# Supplementary Note: Sequence Edits in a 90-Residue Minibinder Against an Asp23/Gls24 Family Protein

The target was an Asp23/Gls24 family envelope stress response protein from *Rothia kristinae*; the sequence used may be one domain of it. The binder was a minibinder of 90 residues.

Target sequence: MIASSTAAAPQGQAPTSLIHRIAEVLDADPDVVRREPTLAQFVTSLRRGQARERVDGLRVSETDAGVRVYAEITVRRERSLLEIHRRLRDAVEAAVLEQTGRAPALLDLTILGTE

Starting binder sequence: MSDADRRRIVFRPDPDDPESVRDADAAIQAVLQGRGLPVPRAEIEVLDENGEPVTREVDPSEVDVSEYRPRVKTDRGGRQVVYLDLLDAQ

The site combined a target helix (L81, L82, H85, R86, R89), a target strand (L107 to I111, with T114 in a strand as well) and the loop residues R77, S80 and L112. In the starting model, binder residues P13, I28 and Q80 met the helix, while R71, V72 and K73 ran along the strand. V72 paired with I111 backbone to backbone, and K73 formed a salt bridge with D108. T74 and G78 both met R89.

All structures here are models, and whether each edit helped or hurt binding was likewise computed, never tested by experiment. Each mutant was compared with the current lead, the best design up to that point.

## 1. Q80E

This mutant carried Q80E, on binder strand 5. With the edit in place, affinity for the target was predicted to decrease, by a large margin, and the current lead was kept. Q80's side chain had hydrogen-bonded to the backbone of L82 and to H85, and had rested on L82. E80 kept the H85 bond but exchanged the L82 contacts for R86, bonding to its backbone. The loss of the neutral amide's hold on L82 may have mattered, although the new contacts looked reasonable in themselves.

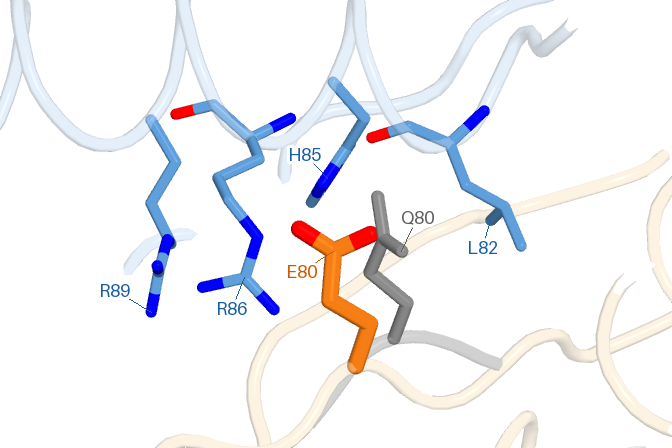
Close-up of Q80E near target residues L82, H85, R86 and R89, with the old side chain in gray, the new one in orange and the target's residues in blue. Throughout, dashed lines are the polar contacts of just the one model drawn; a bond that most other predictions lack is treated as absent in the text.

## 2. Q80F

This mutant carried Q80F, at the same strand 5 position. Introduced into this binder, the edit was a predicted setback for binding, and the current lead stayed as it was. F80 covered L81, L82 and H85, but a phenyl ring cannot hydrogen-bond as the amide had, so the bonds to H85 and the L82 backbone were gone. G78 also lost its backbone hydrogen bond to R89. Greater hydrophobic cover probably did not repay the lost polar contacts.

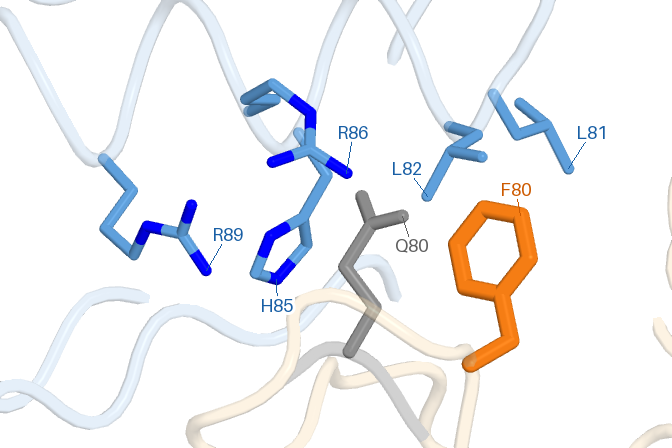
Close-up of Q80F near target residues L81, L82, H85, R86 and R89.

## 3. Q29E + V72R

This mutant combined Q29E, on helix 1, with V72R, on strand 4. The pair was predicted to weaken binding to the target greatly, and the current lead was kept. Q29 had made no lasting contact, whereas V72 had nestled against H85 and I111 and paired with the I111 backbone. The mutant complex could not be modelled reliably, so its contacts are unknown. A long, charged arginine probably suited the place of a small hydrophobic valine poorly, but the pair does not separate the two effects.

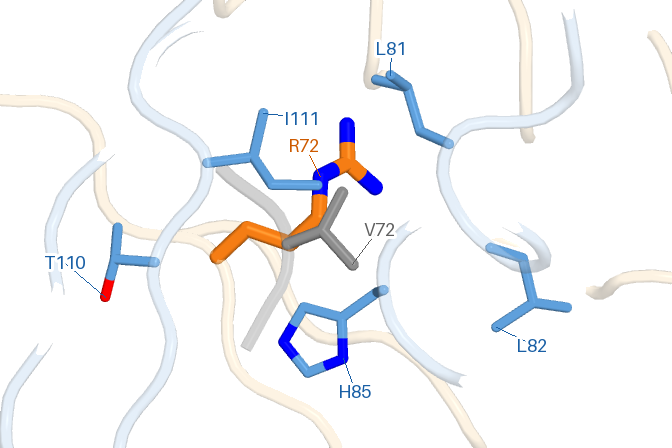
Close-up of V72R near target residues L81, L82, H85, T110 and I111.

## 4. L32V

This mutant carried L32V, on helix 1. Our read on the edit was a probable loss in affinity, and the current lead did not change. L32 had only grazed R77 and T114, while the modelled V32 sat more firmly against both. The contacts therefore do not explain the result. Valine is smaller than leucine, but nothing in the model showed that this was the cause.

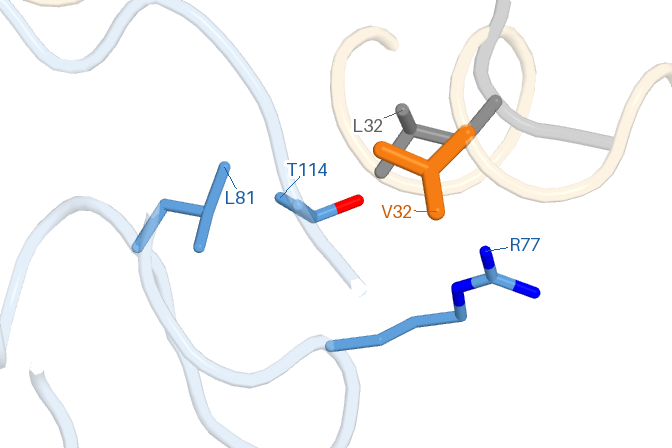
Close-up of L32V near target residues R77, L81 and T114.

## 5. L32N + K73E

This mutant combined L32N, on helix 1, with K73E, on strand 4. With both edits in place, affinity for the target was predicted to decrease sharply, and the current lead was retained. N32 rested on R77. At position 73, the salt bridge to D108 disappeared, and E73 made only slight contact with H85, L109 and T110. Replacing a positive charge with a negative one near an aspartate was a likely contributor, though this mutant could not assign the loss to either edit.

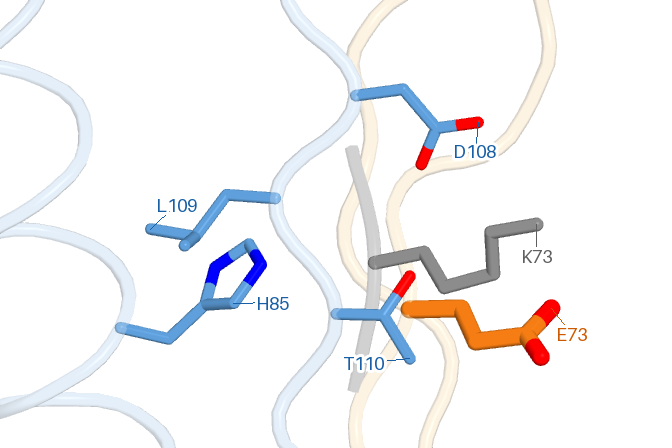
Close-up of K73E near target residues H85, D108, L109 and T110.

## 6. V82Y

This mutant carried V82Y, on strand 5. Introduced into this binder, the edit was a severe predicted setback for binding, and the current lead was kept. V82 had lightly touched L82 of the target. No trustworthy placement was obtained for the mutant, so there were no new contacts to compare. Tyrosine is much larger than valine, and crowding is a plausible but unproven reason.

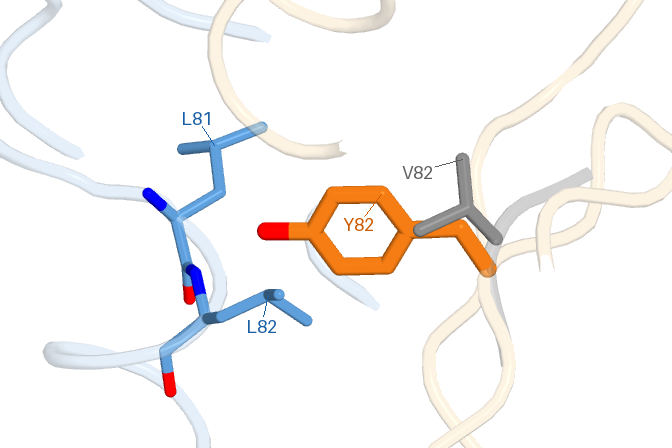
Close-up of V82Y near target residues L81 and L82.

## 7. E62A + R71V

This mutant combined E62A, in a loop, with R71V, on strand 4. The pair was predicted to strengthen binding to the target, and the mutant became the current lead. Neither E62 nor A62 made a lasting contact. R71 had lain along T110 and L112, while V71 kept only L112, a hydrophobic match that may have helped. Elsewhere, L32 gained a backbone hydrogen bond to R77 and rested on it, and T74 paired with L109 backbone to backbone. Credit belongs to the pair, since neither edit was tried alone.

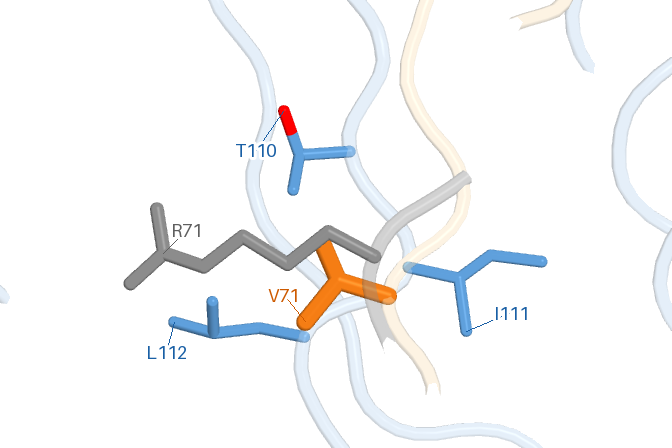
Close-up of R71V near target residues T110, I111 and L112.

## 8. K73E

This mutant carried K73E alone, on strand 4 of the new lead. Our read on the edit was a probable loss in affinity, and a large one, so the current lead was kept. K73 had formed a salt bridge with D108 and a hydrogen bond with T110. E73 instead placed a negative charge near the negative D108, and T74 lost both its backbone pairing with L109 and its side-chain bond to the L109 backbone. Charge repulsion is the likely reason, and here no second edit clouded the comparison.

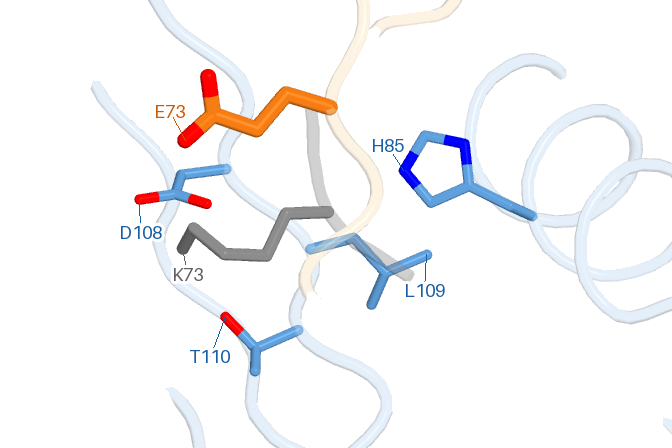
Close-up of K73E in the new lead, near target residues H85, D108, L109 and T110.

## 9. P13Y

This mutant carried P13Y, in a loop near the start of the binder. With the edit in place, affinity for the target was predicted to decrease, again by a large margin, and the current lead was kept. Both P13 and Y13 rested on L82, and V72 now reached L82 too. In exchange, K73 lost its packing against T110, and T74 lost its side-chain bond to the L109 backbone. The bulkier ring may have disturbed the neighbouring strand contacts.

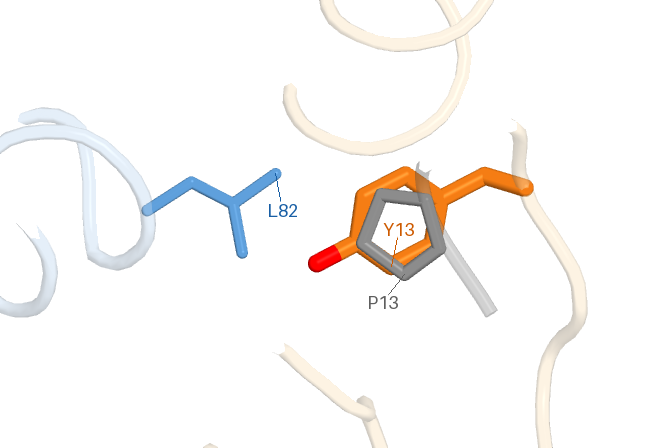
Close-up of P13Y near target residue L82.

## 10. Q33R

This mutant carried Q33R, on helix 1. Introduced into this binder, the edit was a predicted neutral change for binding, and the current lead was kept. Q33 had made only marginal contact with R77. R33 brought a second positive charge close to that arginine, which would ordinarily be unfavorable. Any repulsion was probably weak at so lightly used a position.

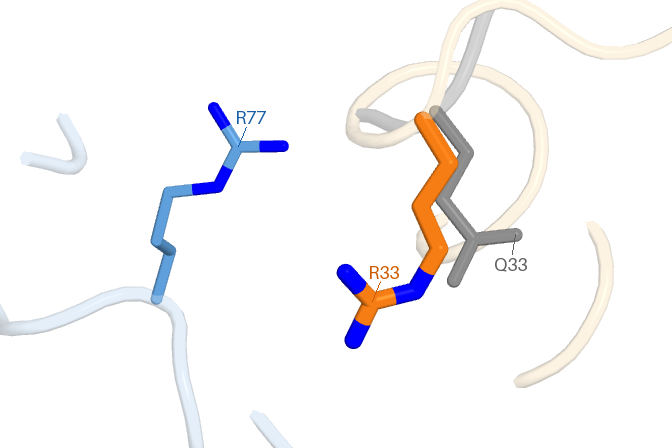
Close-up of Q33R near target residue R77.

## 11. D25S + I28L

This mutant combined D25S and I28L, both on helix 1. The pair was predicted to weaken binding to the target by a large margin, and the current lead was kept. D25 had hydrogen-bonded to S80; the shorter, uncharged S25 did not, and merely brushed L82. I28 had covered L81 and L82, but L28 covered only L81. Contacts from L32 to R77, V72 to L81 and K73 to T110 were reduced as well. Loss of the S80 bond may have contributed, but the two edits cannot be separated.

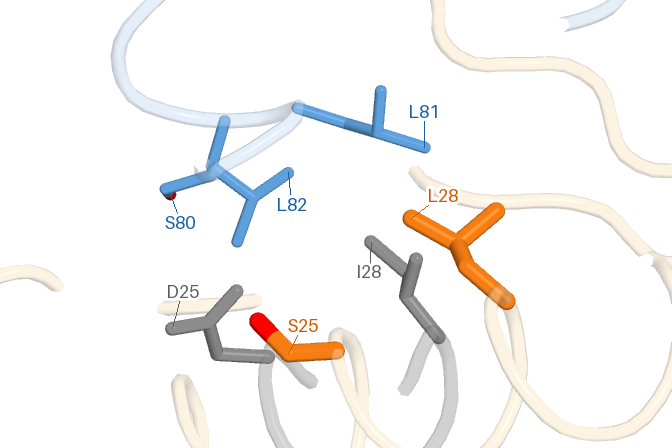
Close-up of D25S and I28L near target residues S80, L81 and L82.

## 12. T74S + Q80R

This mutant combined T74S, on strand 4, with Q80R, on strand 5. Our read on the pair was a probable loss in affinity, and the current lead was kept. S74 held its backbone pairing with L109 but lost its side-chain bonds to H85 and the L109 backbone. R80 still bonded to the L82 backbone, yet no longer to H85. Small gains by P70 on L81 and V72 on L82 did not offset this. The loss of both hydrogen bonds to H85 is a reasonable suspect, with the blame shared between the edits.

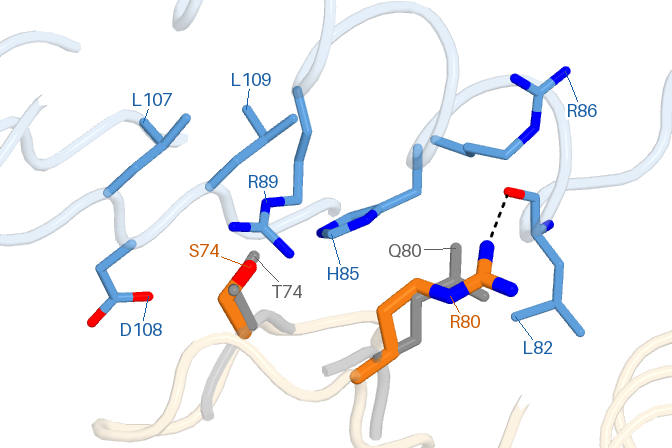
Close-up of T74S and Q80R near target residues L82, H85, R86, R89, L107, D108 and L109.

## 13. D25Y + R79H

This mutant combined D25Y, on helix 1, with R79H, on strand 5. With both edits in place, affinity for the target was predicted to decrease greatly, and the current lead was kept. D25 had bonded to S80, and R79 had touched R89 only in passing. The mutant's pose was too uncertain to read. A bulky aromatic in place of a small acid may have fitted badly beside S80, but R79H cannot be excluded as a cause.

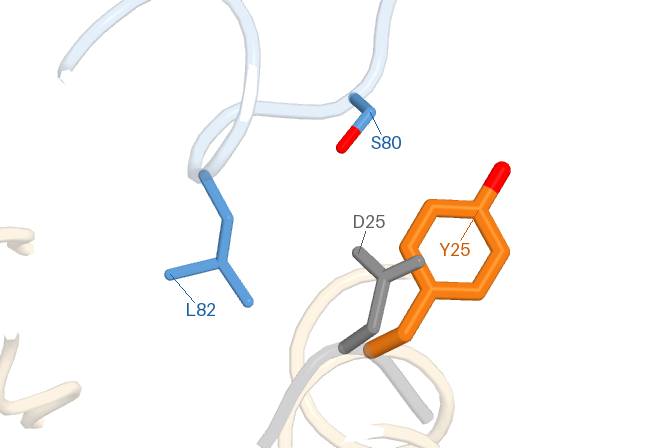
Close-up of D25Y near target residues S80 and L82.

## 14. K73Y

This mutant carried K73Y, on strand 4. Introduced into this binder, the edit was a large predicted setback for binding, and the current lead was kept. Y73 lay against D108 but could not replace lysine's salt bridge, and the contacts with T110 were lost. T74 also lost its backbone pairing with L109. The missing positive charge is the simplest explanation.

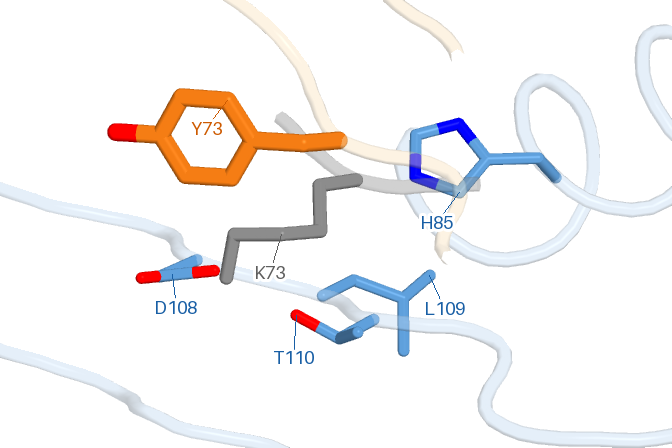
Close-up of K73Y near target residues H85, D108, L109 and T110.

## 15. V21M

This mutant carried V21M, on helix 1. The edit was predicted to leave binding to the target essentially unchanged, and the current lead was kept. V21 had skimmed L82; the longer M21 skimmed both L82 and R86, while Q80 gained a hydrogen bond to R86. These additions probably counted for little because the contact at position 21 remained slight.

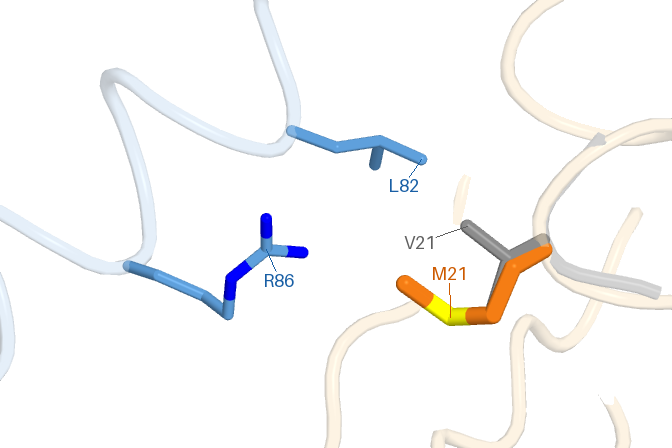
Close-up of V21M near target residues L82 and R86.

## 16. G36P

This mutant carried G36P, in a binder loop. Our read on the edit was a probable gain in affinity, and the mutant became the current lead. Neither G36 nor P36 made a lasting contact with the target, so the interface does not explain the gain. Proline is stiffer than glycine and may have steadied the loop, but that is only an inference.

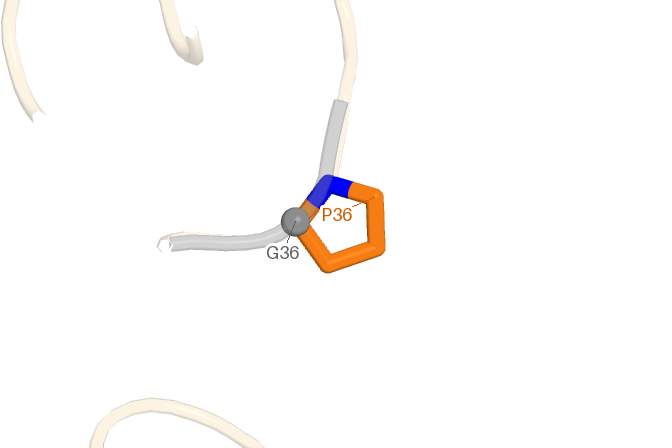
Close-up of G36P, with no target residue close enough to be drawn.

## 17. Q29F + L32A

This mutant combined Q29F and L32A, both on helix 1. With both edits in place, affinity for the target was predicted to decrease by a large margin, and the current lead was kept. F29 brushed R77 and R79. A32 still rested on R77 but lost the backbone bond to it and the contact with T114. Q80 gained a bond to R86, while T74 lost both its bonds to L109. Alanine's smaller side chain may have left the helix less well anchored, though Q29F shares the uncertainty.

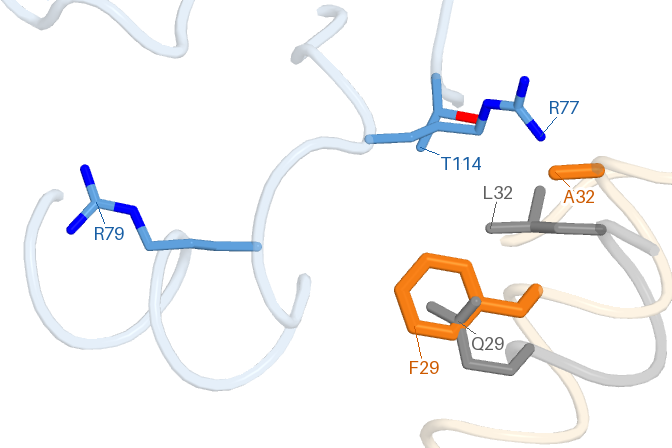
Close-up of Q29F and L32A near target residues R77, R79 and T114.

## 18. D25E + R69Q

This mutant combined D25E, on helix 1, with R69Q, on strand 4. Introduced into this binder, the pair was a predicted neutral change for binding, and the current lead was kept. E25 preserved the acid, its hydrogen bond to S80 and its contact with L82. R69 had bonded through its side chain to the L112 backbone, whereas Q69 only skimmed L112. Retention of the acid probably helped limit any loss.

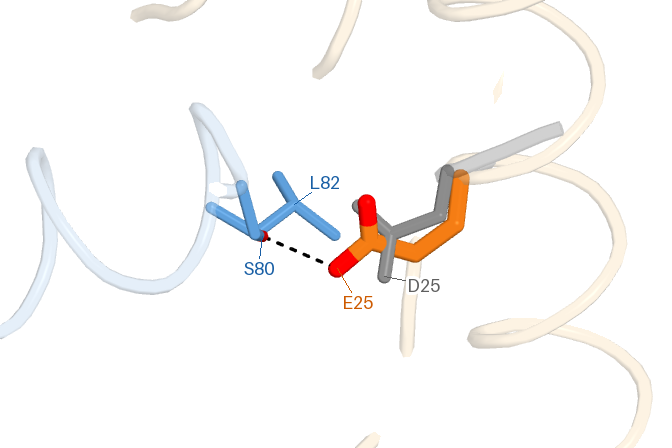
Close-up of D25E near target residues S80 and L82.

## The final design

The best design was the lead set by G36P, which also carried E62A and R71V. It was predicted to bind far better than the starting design, and its interface was modelled with confidence.

Final binder sequence: MSDADRRRIVFRPDPDDPESVRDADAAIQAVLQGRPLPVPRAEIEVLDENGEPVTREVDPSAVDVSEYRPVVKTDRGGRQVVYLDLLDAQ

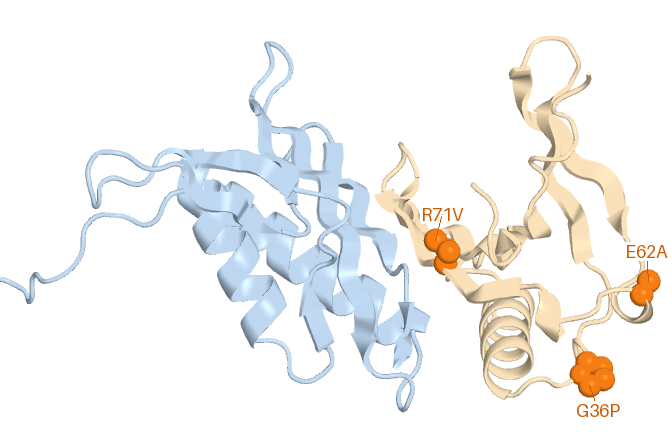
The whole final complex, with the target in pale blue, the binder in pale orange and the side chains that differ from the start as orange spheres.

## What this target wants from a binder

The predictions favored a binder that lines its strand 4 up with the target strand while helix 1 and strand 5 hold the target helix. The clearest demand was at position 73, where a lysine faces D108. Glutamate alone and tyrosine alone were both predicted to be much worse, so a positive charge is favored and a negative one is best avoided.

Position 80 favored glutamine, a neutral side chain that bonded to both H85 and the L82 backbone. Glutamate and phenylalanine each scored as losses, and arginine did so only alongside T74S. Threonine at 74 supported H85 and L109, but its own worth was never isolated.

On helix 1, position 25 appeared to want an acid that reaches S80: glutamate was tolerated alongside R69Q, whereas serine and tyrosine fell within losing pairs. Leucine was favored at 32, where valine alone was predicted to be worse, and asparagine and alanine appeared in poorer pairs. Isoleucine at 28 and valine at 72 offered hydrophobic cover, though their replacements were tested only in combination.

Proline at 13 and valine at 82 were favored over tyrosine, which argues against bulky aromatics at either position. Valine at 71 suited L112 in a pair that improved the prediction, while positions 21 and 33 tolerated change. Two broader lessons follow. Added contact did not guarantee a better prediction, as L32V showed, and an edit away from the interface, such as G36P, could still be favored.